Target, a cytochrome c5 family protein from Spongiibacter (possibly one domain of it): MKIWPIPVGVMLLWCAPFVGAETGKSGEEVYQAICQACHASGVGNAPVMGDPVAWSSRAEAGMEALYDHAINGLSDKGVMPPMGMCMQCSEEEVKAAVDYILEQSR

Starting binder, a 116-residue nanobody: QVQLVESGGGLVQPRGSLRLSCAASGFTIPPVFMSWYRQAPGKEREMVSTILLVIGLTNYSDSVKGRFTISRDNAKNTVYLHMNSLKPEDTAVYYCNALALGLNPWGQGTQVTVSS

Structure prediction before any mutation:
Amino acid sequence: MKIWPIPVGVMLLWCAPFVGAETGKSGEEVYQAICQACHASGVGNAPVMGDPVAWSSRAEAGMEALYDHAINGLSDKGVMPPMGMCMQCSEEEVKAAVDYILEQSR
Amino acid sequence: QVQLVESGGGLVQPRGSLRLSCAASGFTIPPVFMSWYRQAPGKEREMVSTILLVIGLTNYSDSVKGRFTISRDNAKNTVYLHMNSLKPEDTAVYYCNALALGLNPWGQGTQVTVSS
Repeated sequence: MKIWPIPVGVMLLWCAPFVGAETGKSGEEVYQAICQACHASGVGNAPVMGDPVAWSSRAEAGMEALYDHAINGLSDKGVMPPMGMCMQCSEEEVKAAVDYILEQSR
Repeated sequence: QVQLVESGGGLVQPRGSLRLSCAASGFTIPPVFMSWYRQAPGKEREMVSTILLVIGLTNYSDSVKGRFTISRDNAKNTVYLHMNSLKPEDTAVYYCNALALGLNPWGQGTQVTVSS
């Protein structure tokens, strides 16, 4: 005996299933995926996100210097691999992660 | 004197396997990252894989993900690149690189040739 009405599965009304599609990751998404492995706790002598002293002094060298170090790597005052180990990121995505870290470290 | 010595390169058939080794020595402060790069003839050097040595976090280029595995033996100061399902486009000189505070040395490279 099948008297039960079929439930109308209209709960999938988010017709934007592409929100967060990998066409351009936000700085926060990039940070969460890979950067936090070092920048959350300071592994590898990484400056910690949320430390305004560490990040304000680095930002005084200029944003172009910060982007360059993140993209090309750094070994003199800390150890930062090229692209922060993110081989699937664009340069723009890595720059967005730098911006996110600075935002969270004011 | 810091030194990186690659070994394990050679000629291999398509779909074959090789294991590359990179032995590190002479570091007074241990490397933080070790990485494999490759350079095919007429191409720029590209990163293939990297490992954060203290916690074993790894990453790979899309061209090798699922086929190559980087691993470490911290007691021997050695990293490995296990290459499986090799293709002719994997033919290159493979270089080891280490990143330590104040140091970014390279090995001399080992040739990998995958016959077509």

The site was a largely nonpolar patch formed by a helix (Ala33 to Cys38) and loops around Val43 and from Leu74 to Gln88. The binder's CDR1 met target Val79, Pro81 and Met85, CDR2 and the nearby framework gathered around Met85 and Met87, and CDR3 lay along Ser75 to Pro81. Numbering is sequential along each chain, without an antibody scheme.

All structures and binding outcomes here were predictions, with no experimental measurements behind them. At each step, a script edited the parent, meaning the leading design at that point.

## Step 1: Asn59Gln + Leu103Arg

In CDR2, Asn59 had hydrogen-bonded to target Gln88 and the Met85 backbone, while Leu103 in CDR3 only grazed Ser75. The pair was worth a look, because it improved predicted binding, and it became the parent.

Gln59 traded those bonds for contact with target Ile34, Met85 and Met87, and Arg103 stayed peripheral. Binder Leu57 reached target Ile34, and binder Asp62 bonded to target Gln88. The longer glutamine may have covered the nonpolar surface better, though neither edit was tested alone.

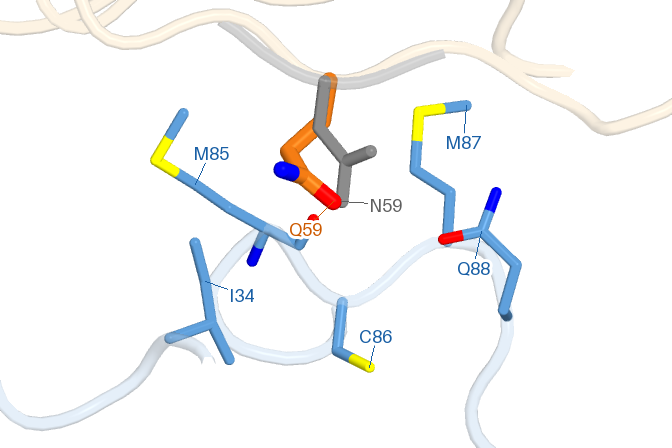
Asn59Gln beside target Ile34, Met85, Met87 and Gln88, with the old side chain gray, the new one orange and the target's residues blue. Only one of the repeated predictions is pictured each time, with dashes for its possible hydrogen bonds; the discussion ignores those that don't recur across predictions.

## Step 2: Phe33Trp + Ile51Leu + Leu101Glu

Phe33 in CDR1 had rested on target Val79, Pro81 and Met85. Ile51 in CDR2 had brushed Met85, and Leu101 in CDR3 had lain against Lys77, Gly78 and Val79. These edits severely compromised predicted affinity and were dropped.

No reliable complex emerged. A larger ring or a new charge could each have disturbed the nonpolar fit.

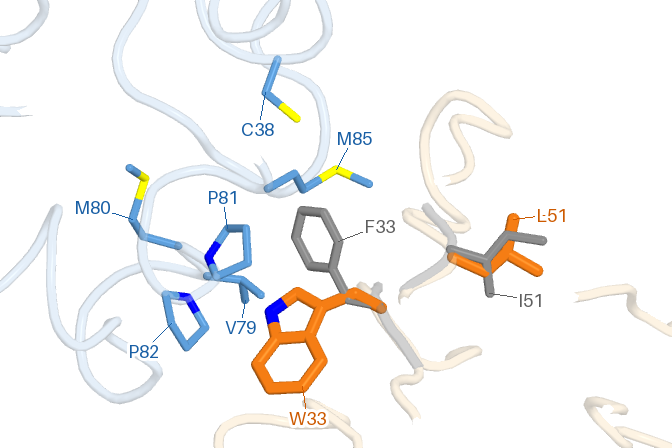
Phe33Trp and Ile51Leu, laid onto the parent's pose, near target Val79, Pro81 and Met85.

## Step 3: Thr50Ile

Thr50 in CDR2 had touched target Met85. Versus the parent, the Thr50Ile variant was predicted to be the stronger binder, and it took over.

Ile50 kept Met85 and added target Pro81, while binder Leu52 switched from target Val43 to Cys38. Isoleucine retains threonine's branching but replaces its hydroxyl with a longer hydrocarbon arm, which probably filled this greasy space better.

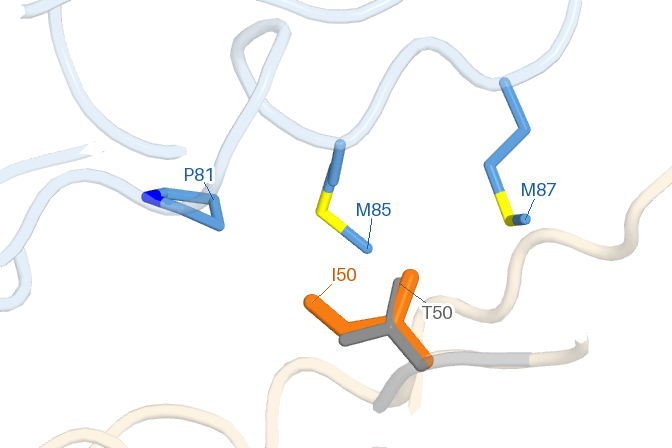
Thr50Ile among target Pro81, Met85 and Met87.

## Step 4: Ile50Gln + Ala100Ser

Ile50 had bridged target Pro81 and Met85, and Ala100 in CDR3 had skimmed Ser75 and Val79. The modelled effect on binding was an impairment, so the parent stayed.

Gln50 kept only Met85, and Ser100 remained marginal. Binder Met47 lost target Pro82, and binder Leu57 lost target Met85. A polar amide in nonpolar surroundings was the likelier cause, although the serine could have contributed.

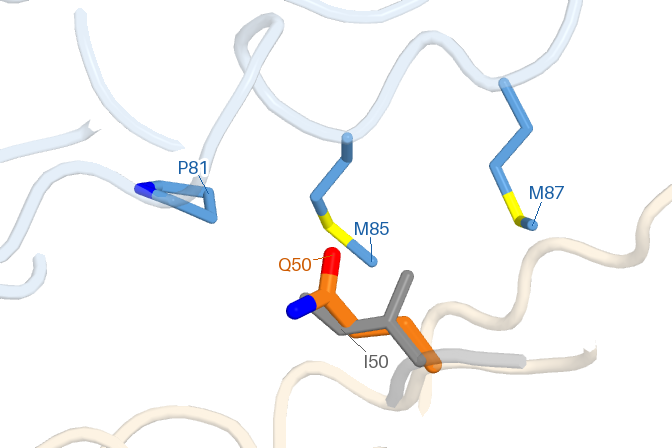
Ile50Gln among target Pro81, Met85 and Met87.

## Step 5: Phe33Trp

Phe33 had spanned target Val79, Pro81 and Met85. Introducing Phe33Trp alone lowered predicted binding sharply, and it was discarded.

Trp33 hydrogen-bonded to the target's Val79 backbone and touched Pro81 and Pro82, but left Met85. Binder Asn104 gained target Ser75, while Leu101 lost target Val79 and Gly102 lost its backbone bond to target Ser75. The bulkier ring apparently displaced CDR3, at a cost the new bond did not repay.

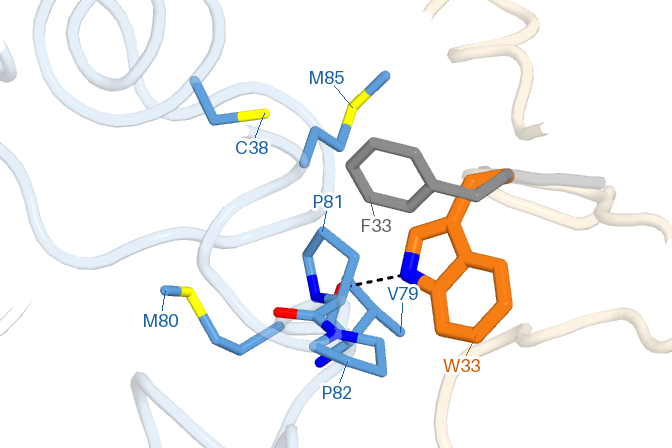
Phe33Trp with target Val79, Pro81, Pro82 and Met85.

## Step 6: Ala100His

Ala100 had made only faint contact with target Ser75 and Val79. The computed verdict on Ala100His was an impaired binder, and the parent stood.

His100 merely grazed Val79. Binder Gln59 gained a bond to the target's Met87 backbone, but binder Gly102 lost its bond to target Ser75. Position 100 may have mattered more for loop shape than for direct contact.

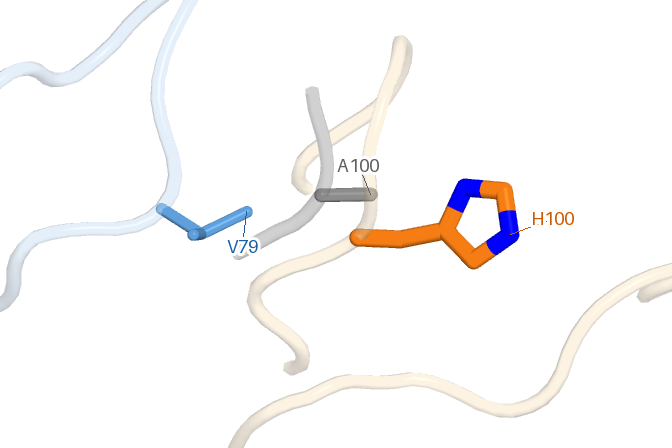
Ala100His beside target Val79.

## Step 7: Ile50Arg + Leu99Val

Ile50 had contacted target Pro81 and Met85, and Leu99 in CDR3 had lain across Ser75, Val79, Met80 and Pro81. This pair was worth a look, because it badly impaired predicted binding. It was not kept.

The variant could not be placed with confidence. Arginine may have forced a charge into nonpolar surroundings, and valine may have been too short to reach the target.

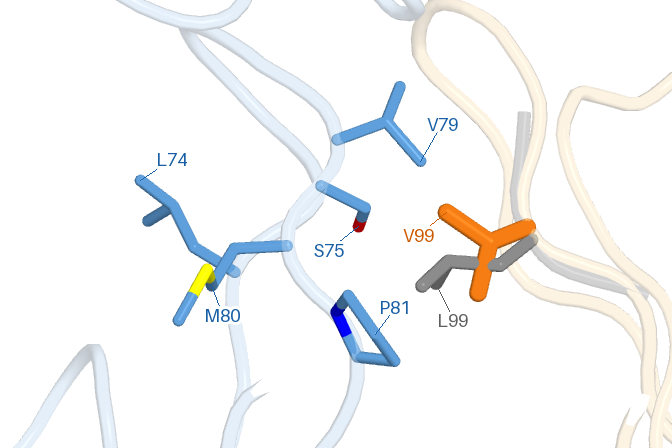
Leu99Val, laid onto the parent's pose, near target Ser75, Val79, Met80 and Pro81.

## Step 8: Leu57Met + Leu99Arg + Gly102Ala

Leu57 in CDR2 had touched target Ile34 and Met85, and Leu99 had covered Ser75, Val79, Met80 and Pro81. Gly102 had formed a backbone-to-backbone bond with Ser75. Together the edits boosted predicted affinity, and all were carried forward.

Arg99 hydrogen-bonded to the target's Leu74 and Met80 backbone while still lying against Val79, Met80 and Pro81. Met57 touched target Ala37 and Met85, and Ala102 made no consistent contact. Binder Leu101 moved from target Gly78 and Val79 to Gly44 and Asn45, and binder Gln59 bonded to the target's Met87 backbone.

Arginine plausibly suited this spot because its stalk can cover nonpolar surface while its tip donates hydrogen bonds to backbone carbonyls. The gain, however, belonged to the three edits as a group.

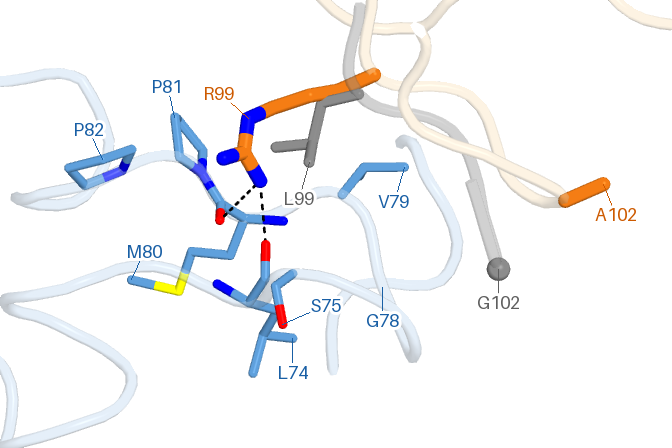
Leu99Arg and Gly102Ala with target Leu74, Ser75, Val79, Met80 and Pro81.

## Step 9: Phe33Met + Ile50Met + Ala100Asn

Phe33 and Ile50 had shared target Pro81 and Met85, with Phe33 also on Val79 and Ile50 now on Met87. Ala100 had brushed Val79. Versus the parent, this variant was expected to bind far more weakly and was set aside.

No dependable pose was found. Flexible methionines may have been poor substitutes for a flat ring and a branched chain, but the asparagine could also have been responsible.

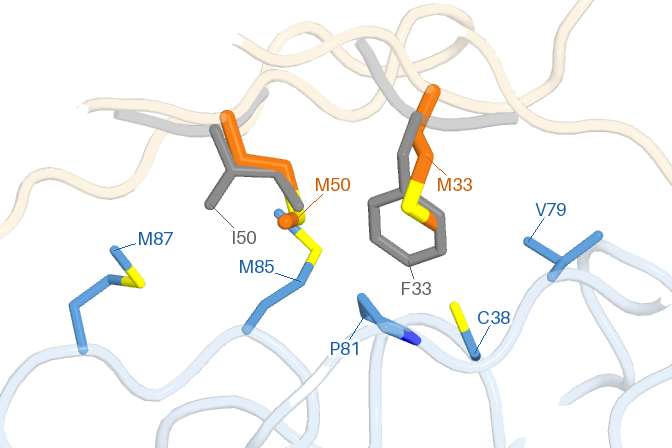
Phe33Met and Ile50Met near target Val79, Pro81, Met85 and Met87.

## Step 10: Phe33Glu + Ala100Pro

Phe33 had covered target Val79, Pro81 and Met85, with Ala100 at the edge of Val79. The predicted effect on binding was a large impairment, leaving the parent in place.

The binding geometry was again uncertain. Glutamate would bring a charge to a nonpolar patch, and proline would restrict the CDR3 backbone, so either might have sufficed.

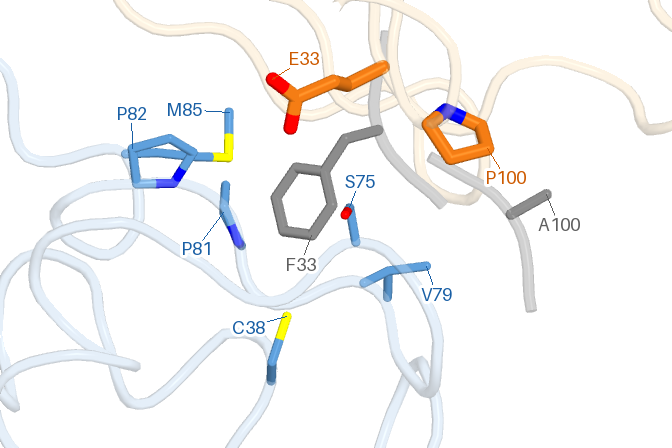
Phe33Glu and Ala100Pro near target Val79, Pro81 and Met85.

## Step 11: Gln59Tyr

Gln59 had lain against target Met85 and Met87 and bonded to the Met87 backbone. Introducing Gln59Tyr greatly lowered predicted binding, and it was rejected.

No trustworthy complex was available to explain why. A broad, stiff ring perhaps could not fit where the slender glutamine had.

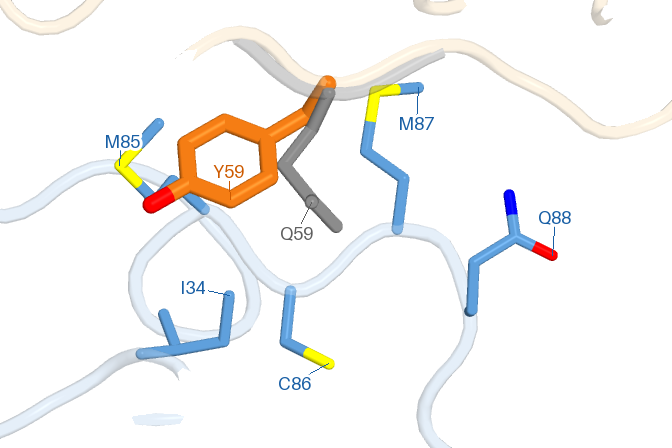
Gln59Tyr, laid onto the parent's pose, near target Ile34, Met85, Met87 and Gln88.

## Step 12: Ile50Val + Arg99Gln + Ala100Gly

Ile50 had touched target Pro81, Met85 and Met87. Arg99 had bonded to the Leu74 and Met80 backbone and covered Val79 to Pro81, which Ala100 bordered at Val79. The computed verdict was a much impaired binder, so the parent remained.

Val50 lost Pro81, Gln99 kept only Pro81, and Gly100 stayed marginal. Binder Leu101 left target Gly44 and Asn45. Every edit shortened a side chain, so lost reach was a reasonable explanation for the group.

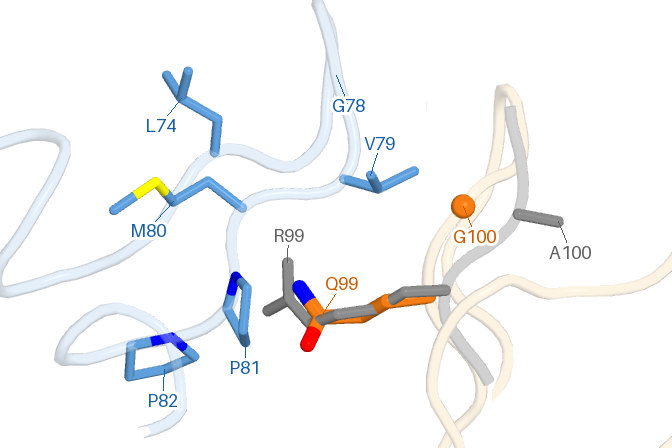
Arg99Gln and Ala100Gly with target Leu74, Val79, Met80 and Pro81.

## Step 13: Thr58Ser + Leu101Ile

Thr58 in CDR2 had grazed target Met85, and Leu101 had rested on Gly44 and Asn45. The pair was worth a look, because it hardly moved predicted binding. The parent was retained.

Ser58 and Ile101 reproduced the old contacts, presumably because both changes were conservative.

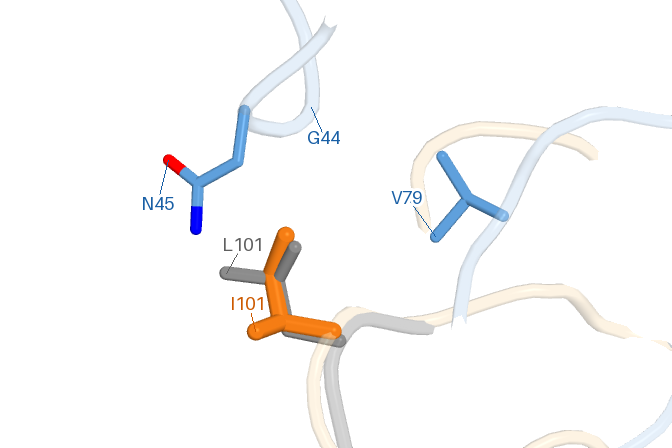
Leu101Ile near target Gly44, Asn45 and Val79.

## Step 14: Leu52Phe + Arg99Val

Leu52 in CDR2 had sat against target Cys38 and Met85, while Arg99 had tied into the Leu74 and Met80 backbone. These edits heavily compromised predicted affinity and were abandoned.

The variant had no well-defined placement. Valine cannot make arginine's side-chain hydrogen bonds, and phenylalanine may have crowded the helix, but their effects could not be separated.

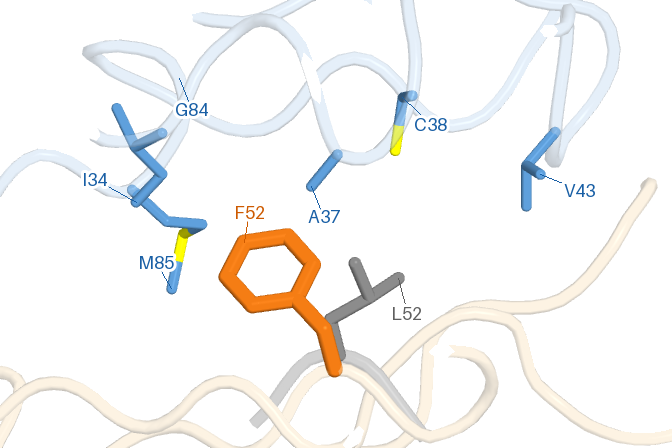
Leu52Phe near target Ala37, Cys38, Val43 and Met85.

## Step 15: Arg99Phe

Arg99 had combined backbone bonds to target Leu74 and Met80 with contact along Val79 to Pro81. Versus the parent, the Arg99Phe variant was predicted to be the weaker binder and was not adopted.

Phe99 lay against target Val79, Pro81 and Pro82 without those bonds. Binder Leu101 gained target Val79 and lost Gly44. This single edit suggested that nonpolar coverage alone could not replace arginine's polar tip.

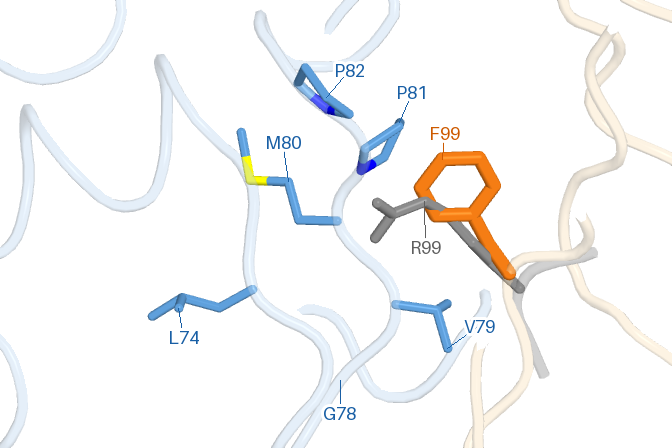
Arg99Phe with target Leu74, Val79, Met80, Pro81 and Pro82.

## Step 16: Asn104Tyr

Asn104 in CDR3 had hydrogen-bonded to the target's Ser75 and Gly78 backbone. The modelled effect of Asn104Tyr on binding was a major impairment, and the parent held.

Tyr104 found no lasting partner, and binder Leu101 lost target Gly44. The compact amide had probably fastened CDR3 to the target loop in a way the long ring could not.

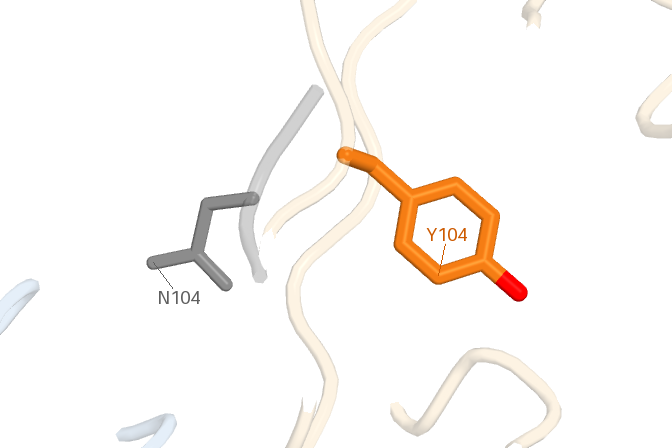
Asn104Tyr, with the parent laid onto the new pose and no target residue close enough to be drawn.

## Step 17: Val32Gly + Leu52Pro + Arg99Leu

Val32 in CDR1 had touched target Gly44 and Val79, Leu52 had met Cys38 and Met85, and Arg99 had bonded to the Leu74 and Met80 backbone. Introducing these edits lowered predicted binding steeply, and none was kept.

The binder settled in a different position. Gly32 and Pro52 only skimmed the target around Ala37, and Leu99 touched Val79 and Pro81 without hydrogen bonds. Binder Phe33 lost target Val79 and Pro81, and binder Met47 lost target Pro82. New contacts arose, such as binder Ile50 with target Ile34, but apparently could not offset weakening all three CDRs.

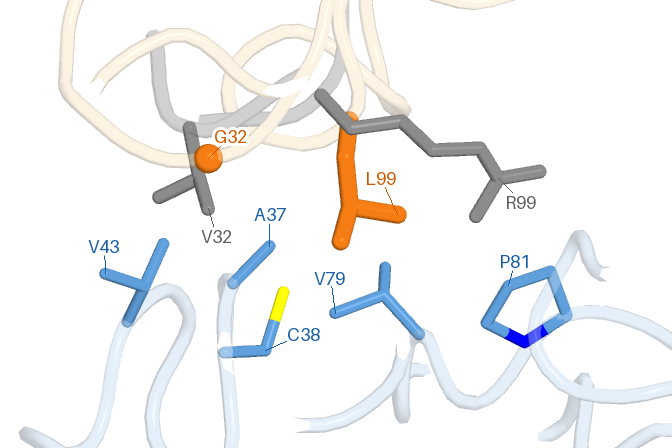
Arg99Leu and Val32Gly, with the parent laid onto the new pose, near target Ala37, Val43, Val79 and Pro81.

## Step 18: Leu101Ile

Leu101 had lain against target Gly44 and Asn45. The computed verdict on Leu101Ile alone was a roughly equivalent binder, and the parent stayed.

Ile101 touched the same residues, suggesting that this surface accepted either branching pattern.

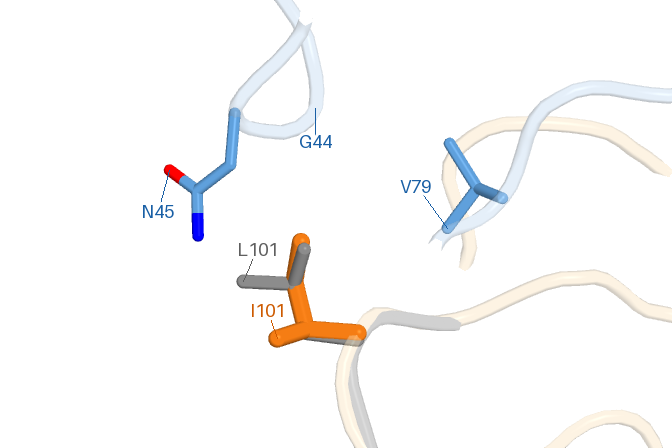
Leu101Ile beside target Gly44, Asn45 and Val79.

## Step 19: Val32Tyr + Leu52Asn + Ala100Ser

Val32 had contacted target Gly44 and Val79, Leu52 had bridged Cys38 and Met85, and Ala100 had brushed Val79. The combination was worth a look, because it strongly impaired predicted binding. It was dropped.

Tyr32 kept its partners and added target Val43, which binder Val54 also reached. Asn52 lost target Cys38, and Ser100 only grazed target Lys77 to Val79. Making position 52 polar may have been costly, but the contacts did not fully explain so large a fall.

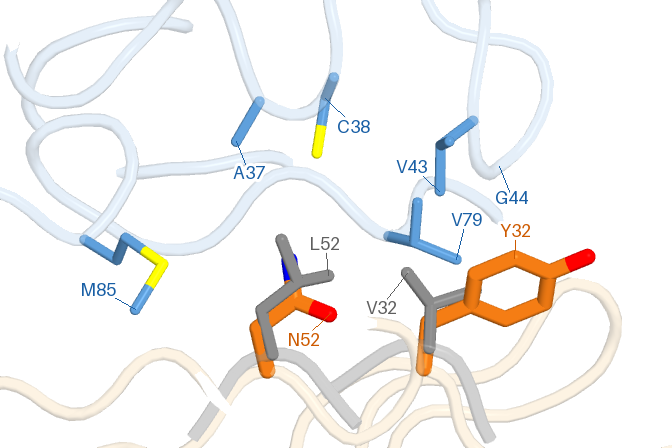
Val32Tyr and Leu52Asn with target Cys38, Val43, Gly44, Val79 and Met85.

## The final design and the target's preferences

The best design overall came from step 8 and carried Thr50Ile + Leu57Met + Asn59Gln + Leu99Arg + Gly102Ala + Leu103Arg. It was predicted to bind far better than the start, through a confidently modelled interface.

Final sequence: QVQLVESGGGLVQPRGSLRLSCAASGFTIPPVFMSWYRQAPGKEREMVSIILLVIGMTQYSDSVKGRFTISRDNAKNTVYLHMNSLKPEDTAVYYCNARALARNPWGQGTQVTVSS

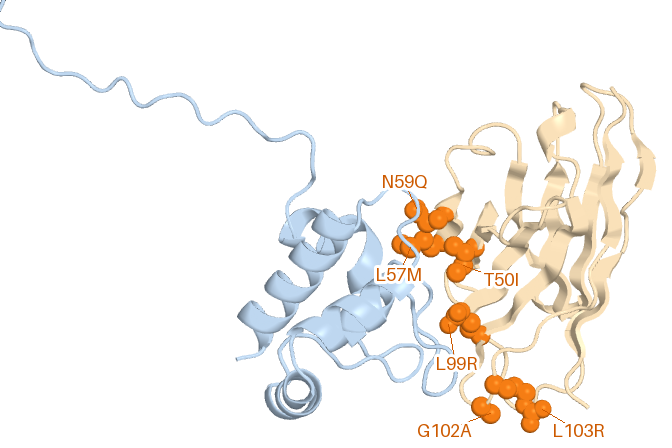
The whole final complex, with the target pale blue, the binder pale orange and the side chains that differ from the start shown as orange spheres.

The predictions favored a closely fitted nonpolar center over target Val79, Pro81, Met85 and Met87. On the binder, that meant phenylalanine at 33 and isoleucine at 50, both supported by single edits. Binder Val32, Met47, Leu52 and Met57 surrounded them, though their individual contributions were never isolated. Position 101 accepted leucine or isoleucine.

Around that center, the predictions favored polar side chains able to reach the target's backbone: Arg99 to Leu74 and Met80, Asn104 to Ser75 and Gly78, and Gln59 to Met87. The binder's Tyr60 backbone and Asp62 added hydrogen bonds to target Gln88.

The predictions argued against enlarging binder Phe33 to tryptophan, putting aromatic rings at 59, 99 or 104, or replacing Ala100 with histidine. Polar or charged residues at 33, 50 and 52, and shorter ones at 99, also fared poorly, though only in combination with other edits.